The target here is an AsnC-family transcriptional regulator from Desulfovibrio, possibly just one domain of it, and the binder is a small protein built around two helices. The site poses a mixed chemical problem. Greasy side chains lie beside acidic ones, with basic residues at the edges, so a binder has to bury oil, pair charges and satisfy polar backbone, all on one small face.

No binding is measured here: the structures are computer predictions, and each variant is judged by how good its modelled interface looks.

Target sequence: MKTKIDATDVRIVEELRKNARITMKELGARVFLTGQAVKNRVERLEDMGILQRYTINVNCPVFGYKVHAVIRVQLRHGPADALKACCRKEGRRTIHCYRTTGDNLYFLDMYFLDMEALDAFLAEVEPLGSYELHVVLREAEDLAE

Starting binder sequence: GMSLAEVEAEQRRVRELYEDLAGQLQRKLARSKSRRTRARVLRMMEALRKSYEEILAEIQAEL

Structure prediction before any mutation:
Amino acid sequence: MKTKIDATDVRIVEELRKNARITMKELGARVFLTGQAVKNRVERLEDMGILQRYTINVNCPVFGYKVHAVIRVQLRHGPADALKACCRKEGRRTIHCYRTTGDNLYFLDMYFLDMEALDAFLAEVEPLGSYELHVVLREAEDLAE
Amino acid sequence: GMSLAEVEAEQRRVRELYEDLAGQLQRKLARSKSRRTRARVLRMMEALRKSYEEILAEIQAEL
């Protein structure tokens, strides 16, 4: 089954990636359609599963989660149930977890309430495997156009 | 390129974060008795300090 989308559909997706709260009137103006015509296209893209869901990025520090870290964990043994349990404890919030190529290799994007919570997490990971810690001091991707 | 105001605001954000996290680690080190915990905290403090200085310089260079 082939997906039928056109250049206007691509442009619509690009505009929504920049601002998912854009009005249908404004979106229409940007892609040279009426508000109703662009609304119909958006609904079709949702029905086709091209637009999967709308979500937000949260400023976790506002909610007390002040420590942001990216952690590479190589587990000595699989499966990752013990690591999963570690990630779910109080004071820890997992943003992303990727199982990548490599031997039992996971990349975790996490927020912690404080350095005590981060250190406790690292102590719990030590018997499970090795890790490489990268505390985030600055986000670099916000420079994209 | 960042404006001077943008550079100063970003450096302030990074500095405030660093000072908070470094302070937490320093207090934890002061009360920690375990050799393993102390070693882990010291490694985090050193990595944090080194990276902080480099990042401030990188932000300055975007001016």

On the target, Met115, Leu118, Leu122, Leu133, Val135 and Leu137 supply the grease, Glu116, Asp119 and Glu126 the negative charge, and Lys66 and Arg138 the positive charge. In the starting binder, Leu17, Leu21, Leu25, Met44 and Leu48 cover greasy ground, while Lys28, Arg31 and Arg40 face the acids and Glu10 and Glu62 pair with Arg138. Each variant is built on the current lead and replaces it only if it ranks better.

**Positions 21 and 58**

What happens when the binder's helix 1 takes p.Leu21Gln and helix 2 takes p.Glu58Tyr? The modelled interaction gets stronger, and this variant becomes the current lead. Leu21 only rests on the target's Met115. Gln21 keeps that contact, adds Val67 and hydrogen-bonds to the backbone of Lys66. Glu58 has no steady partner, whereas Tyr58 lies against the target's Arg138. A likely reason is that Gln21 offers polarity that leucine lacks, but the two mutations arrive together, so the credit stays shared.

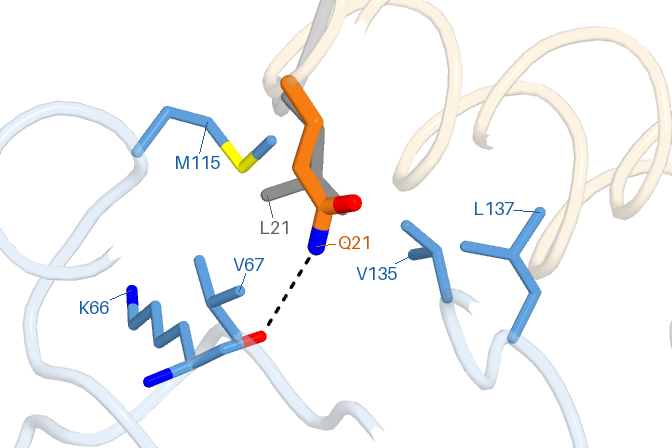
Close-up of p.Leu21Gln, with the old side chain in gray, the new one in orange and the target's Lys66, Val67, Met115, Val135 and Leu137 in blue. Only one of the repeated predictions is pictured each time, with dashes for its possible hydrogen bonds; the description keeps to bonds found in a majority of the models.

**Positions 1 and 21**

Does position 21 still need its amide if p.Gln21Leu restores leucine, alongside p.Gly1His at the binder's loose front end? The variant ranks worse, and the current lead stays. Leu21 keeps Met115 but gives up Val67 and the hydrogen bond to the Lys66 backbone. Neither Gly1 nor His1 touches the target steadily. Further along, the binder's Ala47 loses Leu133 and Ser51 loses its hydrogen bond to the Val135 backbone. The lost polar contacts probably matter, though the pairing leaves some doubt.

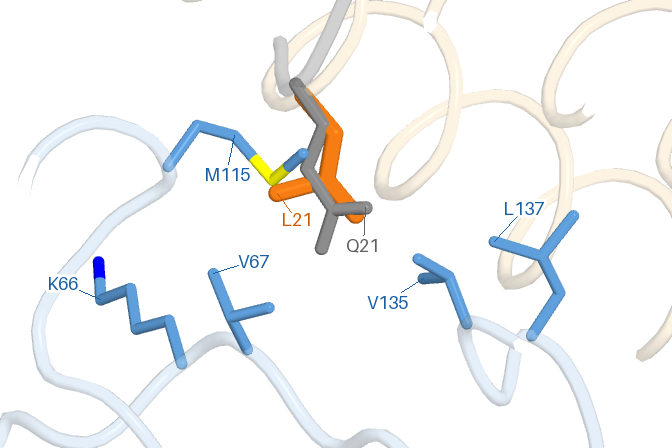
Close-up of p.Gln21Leu beside the target's Lys66, Val67, Met115, Val135 and Leu137.

**Positions 11 and 21**

Would a shorter amide do the same job, with p.Gln21Asn tried together with p.Gln11Lys? The model predicts a large loss, so the lead is unchanged. Asn21 still touches the target's Met115, but the Val67 contact and the Lys66 backbone hydrogen bond are gone. Position 11 has no steady contact before or after. Asparagine carries the same amide on a shorter chain, so reach is a reasonable explanation, although Lys11 can't be cleared of blame.

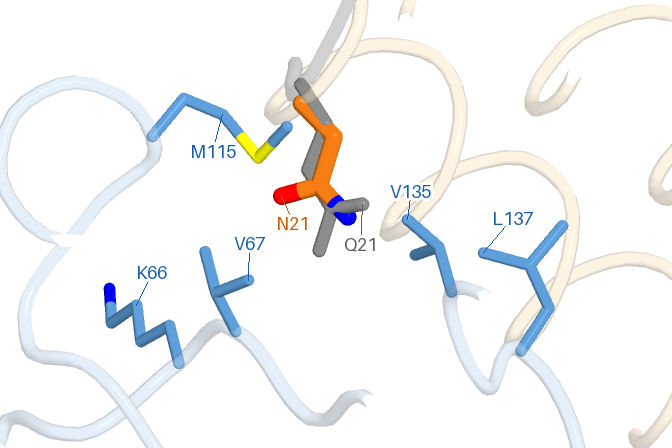
Close-up of p.Gln21Asn beside the target's Lys66, Val67, Met115, Val135 and Leu137.

**Position 47**

Can a small greasy residue on helix 2 become a small polar one, through p.Ala47Thr alone? Predicted affinity falls, and the lead holds its place. Ala47 sits against the target's Leu133, while Thr47 finds no steady contact. The binder's Gln21, Arg43 and Ser51 also lose their polar links to Lys66, Glu126 and Val135. Threonine is bulkier and more polar than alanine, which may suit this close, greasy spot poorly.

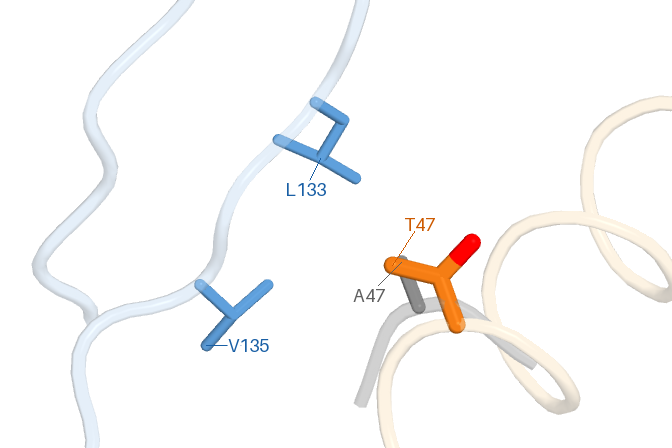
Close-up of p.Ala47Thr beside the target's Leu133 and Val135.

**Positions 21 and 58 again**

What if p.Gln21Asn is combined with p.Tyr58Glu, which returns position 58 to its original acid? This variant is less likely to bind, by the model, and is not carried forward. Asn21 again keeps Met115 without Val67 or the Lys66 backbone. Glu58 makes no steady contact, even though its charge is opposite to that of the target's Arg138, which Tyr58 touches. The shorter amide may be at fault once more, but the two mutations can't be separated.

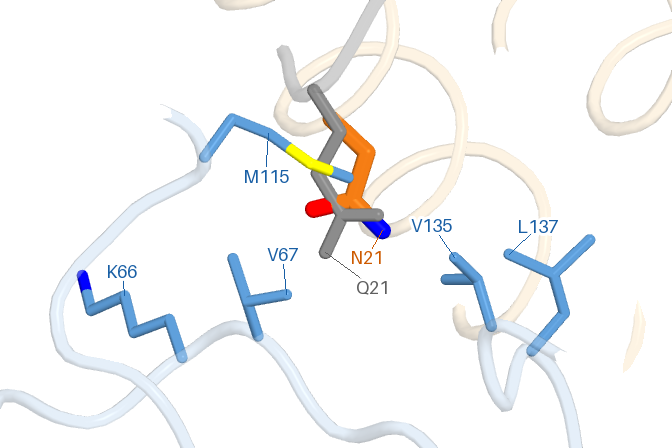
Close-up of p.Gln21Asn, here made with p.Tyr58Glu, beside the target's Lys66, Val67, Met115, Val135 and Leu137.

**Positions 24 and 48**

Could more grease help at the centre, with p.Gln24Leu on helix 1 and p.Leu48Phe on helix 2? The modelled interaction gets much weaker, and the lead remains. Gln24 rests on the target's Met115 and hydrogen-bonds to its backbone; Leu24 lies against Asp114 instead. Phe48 keeps Val135 but trades Leu137 for Met115. Leucine can't replace an amide's hydrogen bond, and that may explain part of the loss. How much belongs to the larger Phe48 is unknown.

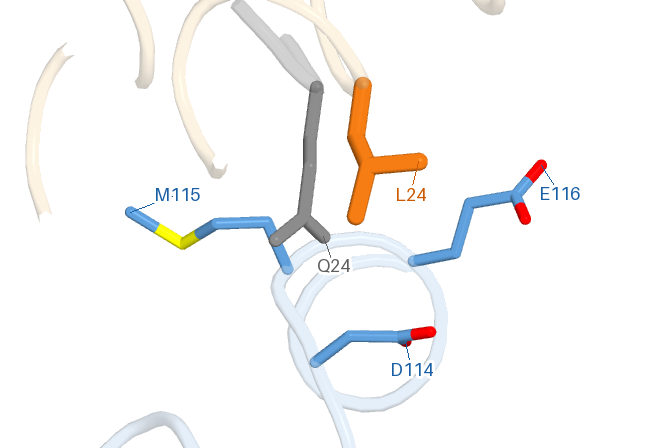
Close-up of p.Gln24Leu beside the target's Asp114, Met115 and Glu116.

**Position 55**

Near the end of helix 2, Ile55 touches the target's Arg138. Does p.Ile55Thr, a smaller and more polar choice, suit that neighbour? It ranks better and becomes the new current lead. The listed contact is the same before and after: Thr55 still lies against Arg138. Contacts alone therefore don't explain the gain. Threonine may simply be more at ease than isoleucine beside a charged side chain.

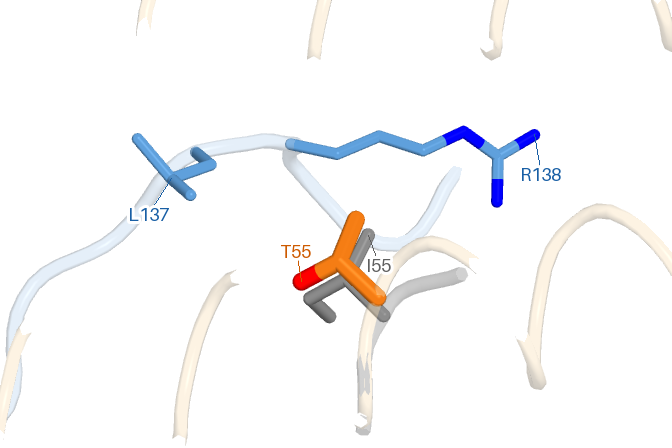
Close-up of p.Ile55Thr beside the target's Leu137 and Arg138.

**Position 58, with an amide**

In the new lead, Tyr58 no longer has a steady contact with the target. Does its identity matter, then, if p.Tyr58Gln is made alone? The prediction hardly moves, and the lead is kept. Gln58 has no steady partner either. Elsewhere, the binder's Ser51 gains contact with Leu137 while Glu10 loses its packing against Arg138. A side chain that meets nothing has little to lose, which fits the flat result.

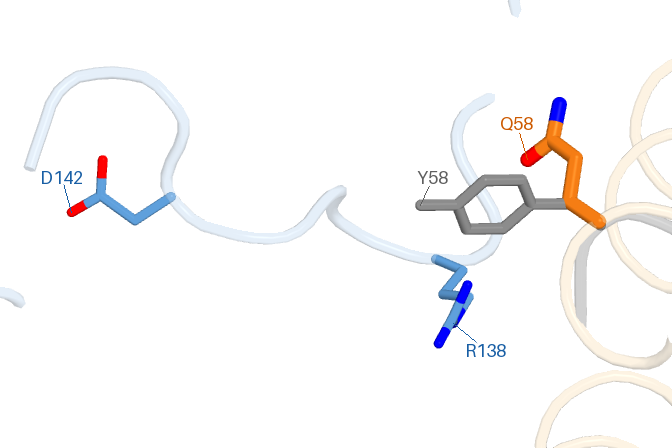
Close-up of p.Tyr58Gln beside the target's Arg138 and Asp142.

**Positions 13 and 52**

How does the edge near the target's Leu137 respond to p.Arg13Tyr on helix 1 and p.Tyr52Glu on helix 2? The pair brings a predicted loss, and the lead stays. Arg13 only grazes Leu137 and Arg138, and Tyr13 only grazes Leu137. Tyr52 lies on Leu137, and so does Glu52, but a charged side chain is a poorer match for leucine than an aromatic ring. That may be the reason, though Tyr13 could contribute.

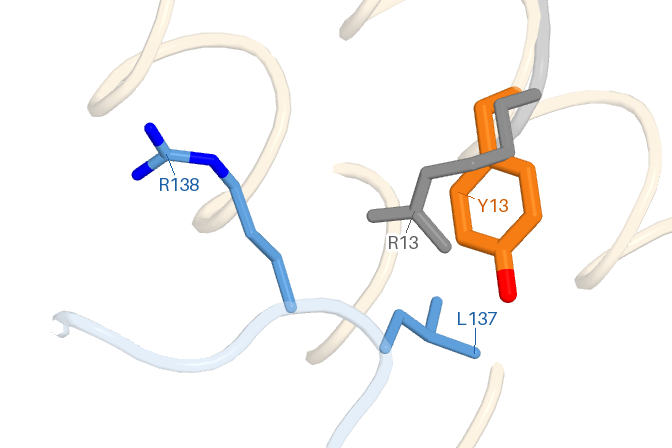
Close-up of p.Arg13Tyr beside the target's Leu137 and Arg138.

**Positions 14 and 36**

Val14 rests on the target's Leu137, and Arg36 only just reaches Glu126. Is there room for p.Val14Phe, made together with p.Arg36His? By the model, binding becomes far less likely, and the lead is untouched. The predicted complex is too uncertain to say where Phe14 or His36 ends up. Phenylalanine is much larger than valine, so crowding is possible, but no contact can confirm it or divide the blame.

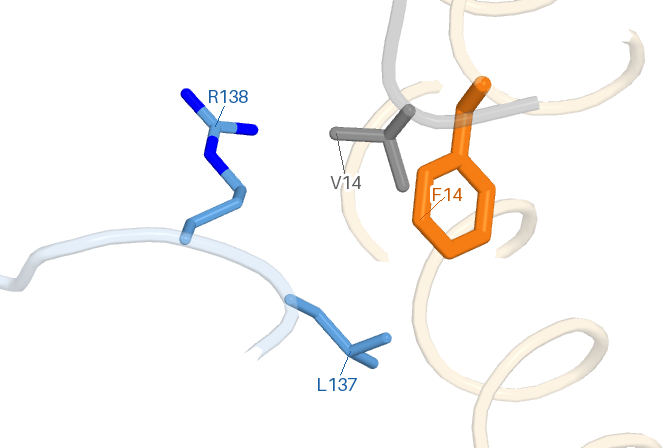
Close-up of p.Val14Phe beside the target's Leu137 and Arg138.

**Position 58, with a branched greasy chain**

What does p.Tyr58Ile do, swapping the ring for a compact greasy group? Nearly nothing: the variant ranks level with the lead, which is retained. Ile58 grazes the target's Arg138, where Tyr58 has no steady contact. So slight a touch would not be expected to shift the prediction much.

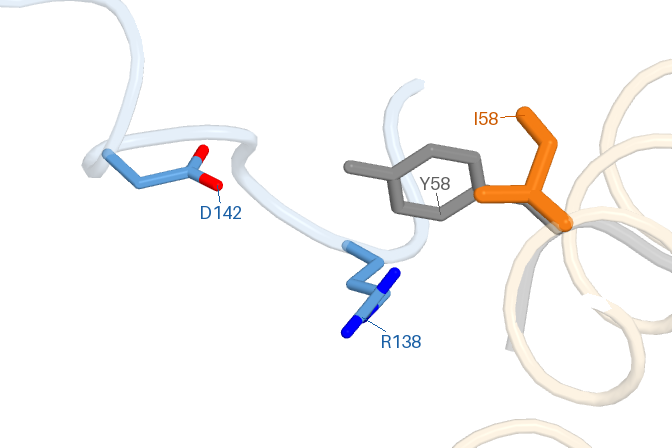
Close-up of p.Tyr58Ile beside the target's Arg138 and Asp142.

**Position 58, without the hydroxyl**

Does the hydroxyl of Tyr58 earn its place, or will p.Tyr58Phe serve as well? Predicted affinity stays about where it is, and the lead does not change. Neither Tyr58 nor Phe58 holds a steady contact with the target. With no partner in reach, the hydroxyl appears to do little here.

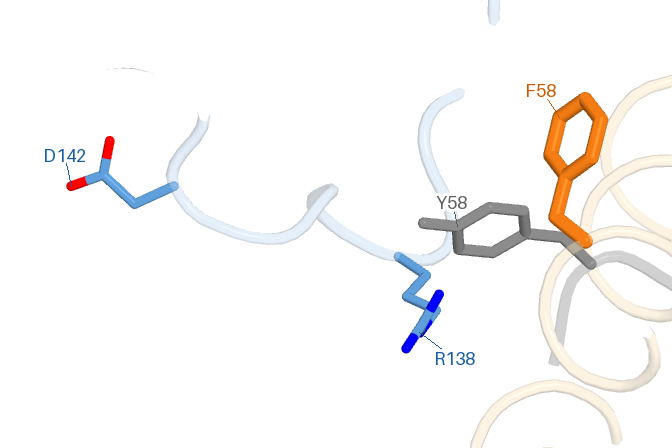
Close-up of p.Tyr58Phe beside the target's Arg138 and Asp142.

**Positions 2 and 44**

Met44 sits among the target's Leu118, Asp119, Leu122 and Leu133, while Met2 barely reaches Arg138. Can the site accept p.Met44Arg along with p.Met2Leu? The variant ranks far worse and is dropped. Its predicted pose is too unsure to reveal new contacts. One acid lies nearby, but three leucines surround the position, and burying a positive charge among them is probably costly. Since Met2 changes too, that remains an inference.

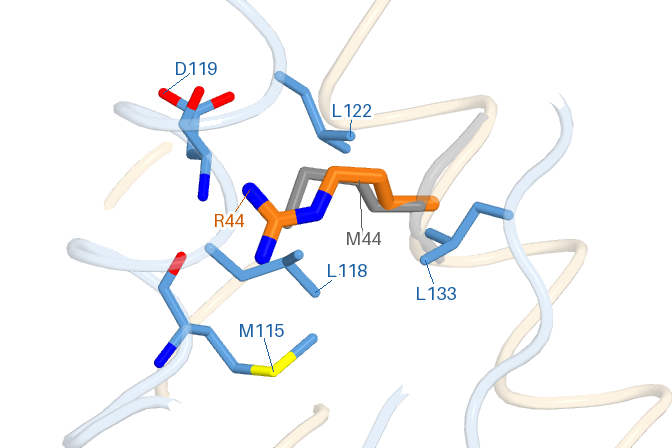
Close-up of p.Met44Arg, laid onto the earlier design's pose, beside the target's Met115, Leu118, Asp119, Leu122 and Leu133.

**Positions 43 and 62**

Are two outer salt bridges needed? The mutation p.Arg43Gln removes the charge facing the target's Glu126, and p.Glu62Arg reverses the one facing Arg138. The modelled interaction is about as strong as before, so the lead stays. Gln43 merely brushes Tyr131, and Arg62 brushes Asp142. Both salt bridges vanish at little net cost, perhaps because charges at an edge are well served by water. Opposing effects could also cancel.

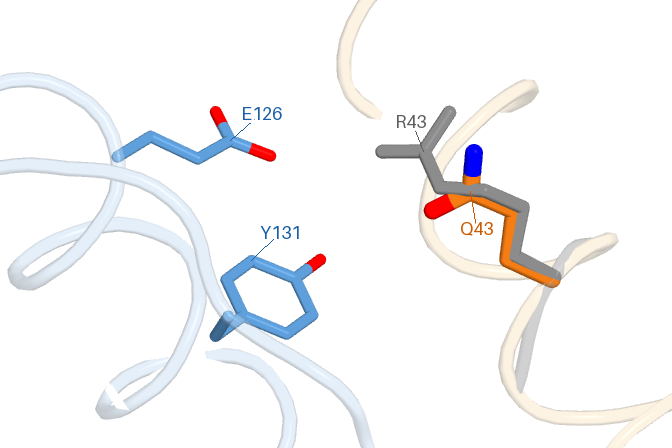
Close-up of p.Arg43Gln beside the target's Glu126 and Tyr131.

**Positions 14 and 51**

Ser51 touches the target's Val135 and hydrogen-bonds to its backbone. Would a ring gain more, with p.Ser51Phe made alongside p.Val14Pro? There is a large predicted loss, and the lead survives. Phe51 covers Val135, Val136 and Leu137, yet Pro14 loses Leu137 and the binder's Glu10 loses Arg138 altogether. Proline tends to disrupt helices and phenylalanine is bulky, so either could be responsible.

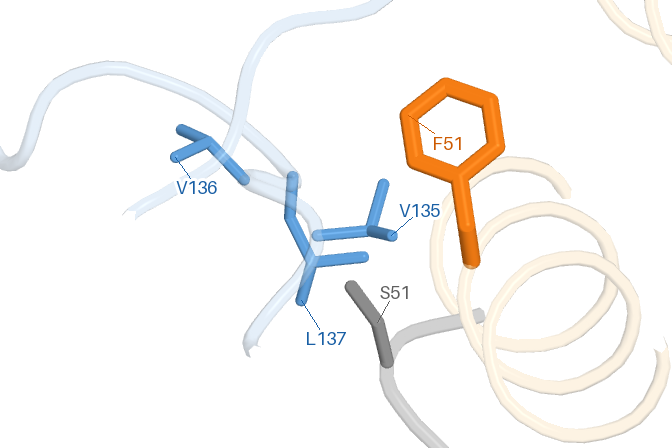
Close-up of p.Ser51Phe beside the target's Val135, Val136 and Leu137.

**Position 51 alone**

What does a large ring do here by itself, as p.Ser51Trp? Predicted affinity falls steeply, and the lead is kept. Trp51 touches Val135 and Leu137 and hydrogen-bonds to the backbone of Val136, so it is hardly short of contacts. But the binder's Glu10 loses Arg138, and Val14 loses Leu137. Tryptophan's size probably displaces neighbours that were well placed.

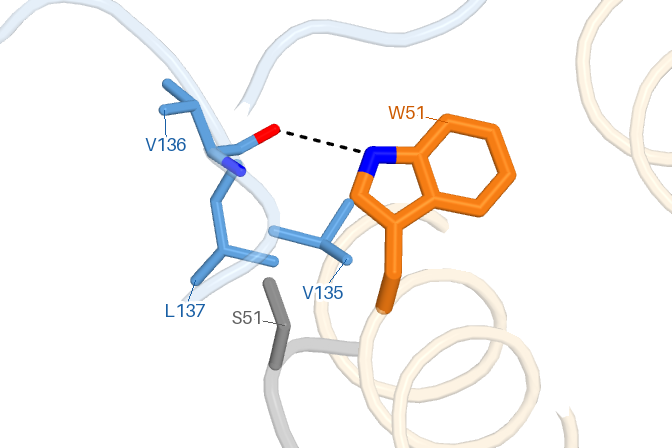
Close-up of p.Ser51Trp beside the target's Val135, Val136 and Leu137.

**Positions 10 and 40**

Glu10 pairs with the target's Arg138, and Arg40 with Asp119 and Glu126. Can grease stand in for both charges, as p.Glu10Ile and p.Arg40Ile? The variant is much less likely to bind, by the model, and the lead stands. No trustworthy pose shows where the isoleucines go. Isoleucine can't form a salt bridge, which likely hurts, but the share due to each position is unknown.

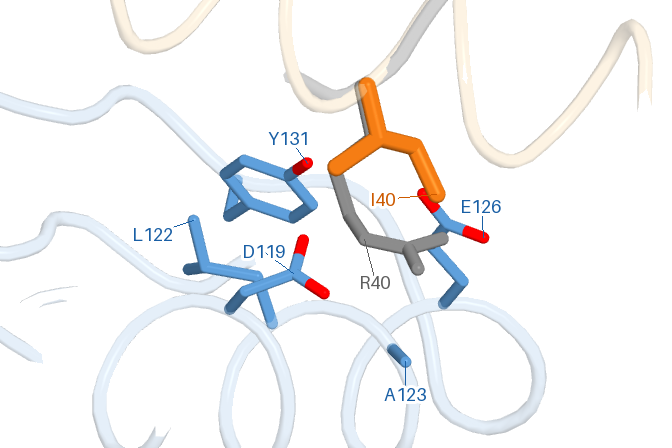
Close-up of p.Arg40Ile, laid onto the earlier design's pose, beside the target's Asp119, Leu122, Ala123, Glu126 and Tyr131.

**What this target wants from a binder**

The best design overall is the lead that p.Ile55Thr produced. It differs from the start by p.Leu21Gln, p.Glu58Tyr and p.Ile55Thr, and it ranks far better than the start by the model.

Final binder sequence: GMSLAEVEAEQRRVRELYEDQAGQLQRKLARSKSRRTRARVLRMMEALRKSYEETLAYIQAEL

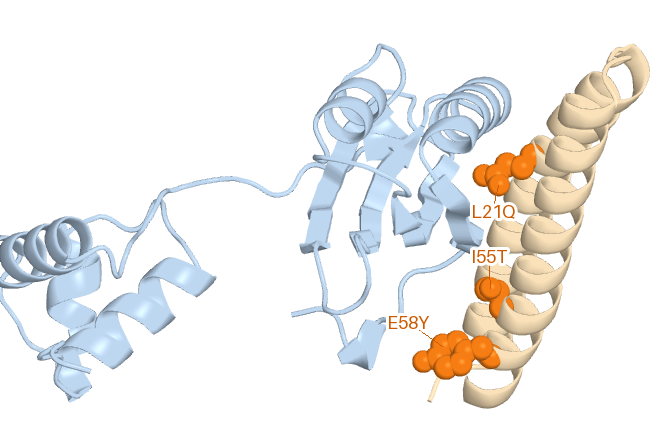
The whole final complex, with the target in pale blue, the binder in pale orange and the side chains that differ from the start as orange spheres.

The predictions favor a greasy core edged with well-placed polar groups. Met44 belongs among the target's leucines, and Leu17, Leu25 and Leu48 cover Met115, Val135 and Leu137. Position 47 wants something small and greasy, since threonine alone does worse. Position 51 wants a small side chain that can hydrogen-bond: tryptophan alone is costly, and phenylalanine fares badly in company. Valine is the safest choice at 14, where phenylalanine and proline both accompany large losses.

At position 21, glutamine looks better than leucine or asparagine, although every test there includes a second mutation. Gln24 also seems worth keeping for its backbone hydrogen bond, with the same caution. Threonine at 55 is favored by a test of its own.

For charge, the predictions favor keeping Glu10 toward Arg138 and Arg40 toward Asp119 and Glu126, though those two were only replaced together. Lys28 and Arg31 face Glu116 in the same spirit but are never tested. Arg43 and Glu62 look less critical, at least as a pair. Position 58 is forgiving in the final lead, where tyrosine, glutamine, isoleucine and phenylalanine rank alike.

What to avoid, then, is bulk where the helices sit close to the target, charge placed against its leucines, and grease where a hydrogen bond or salt bridge already does the work.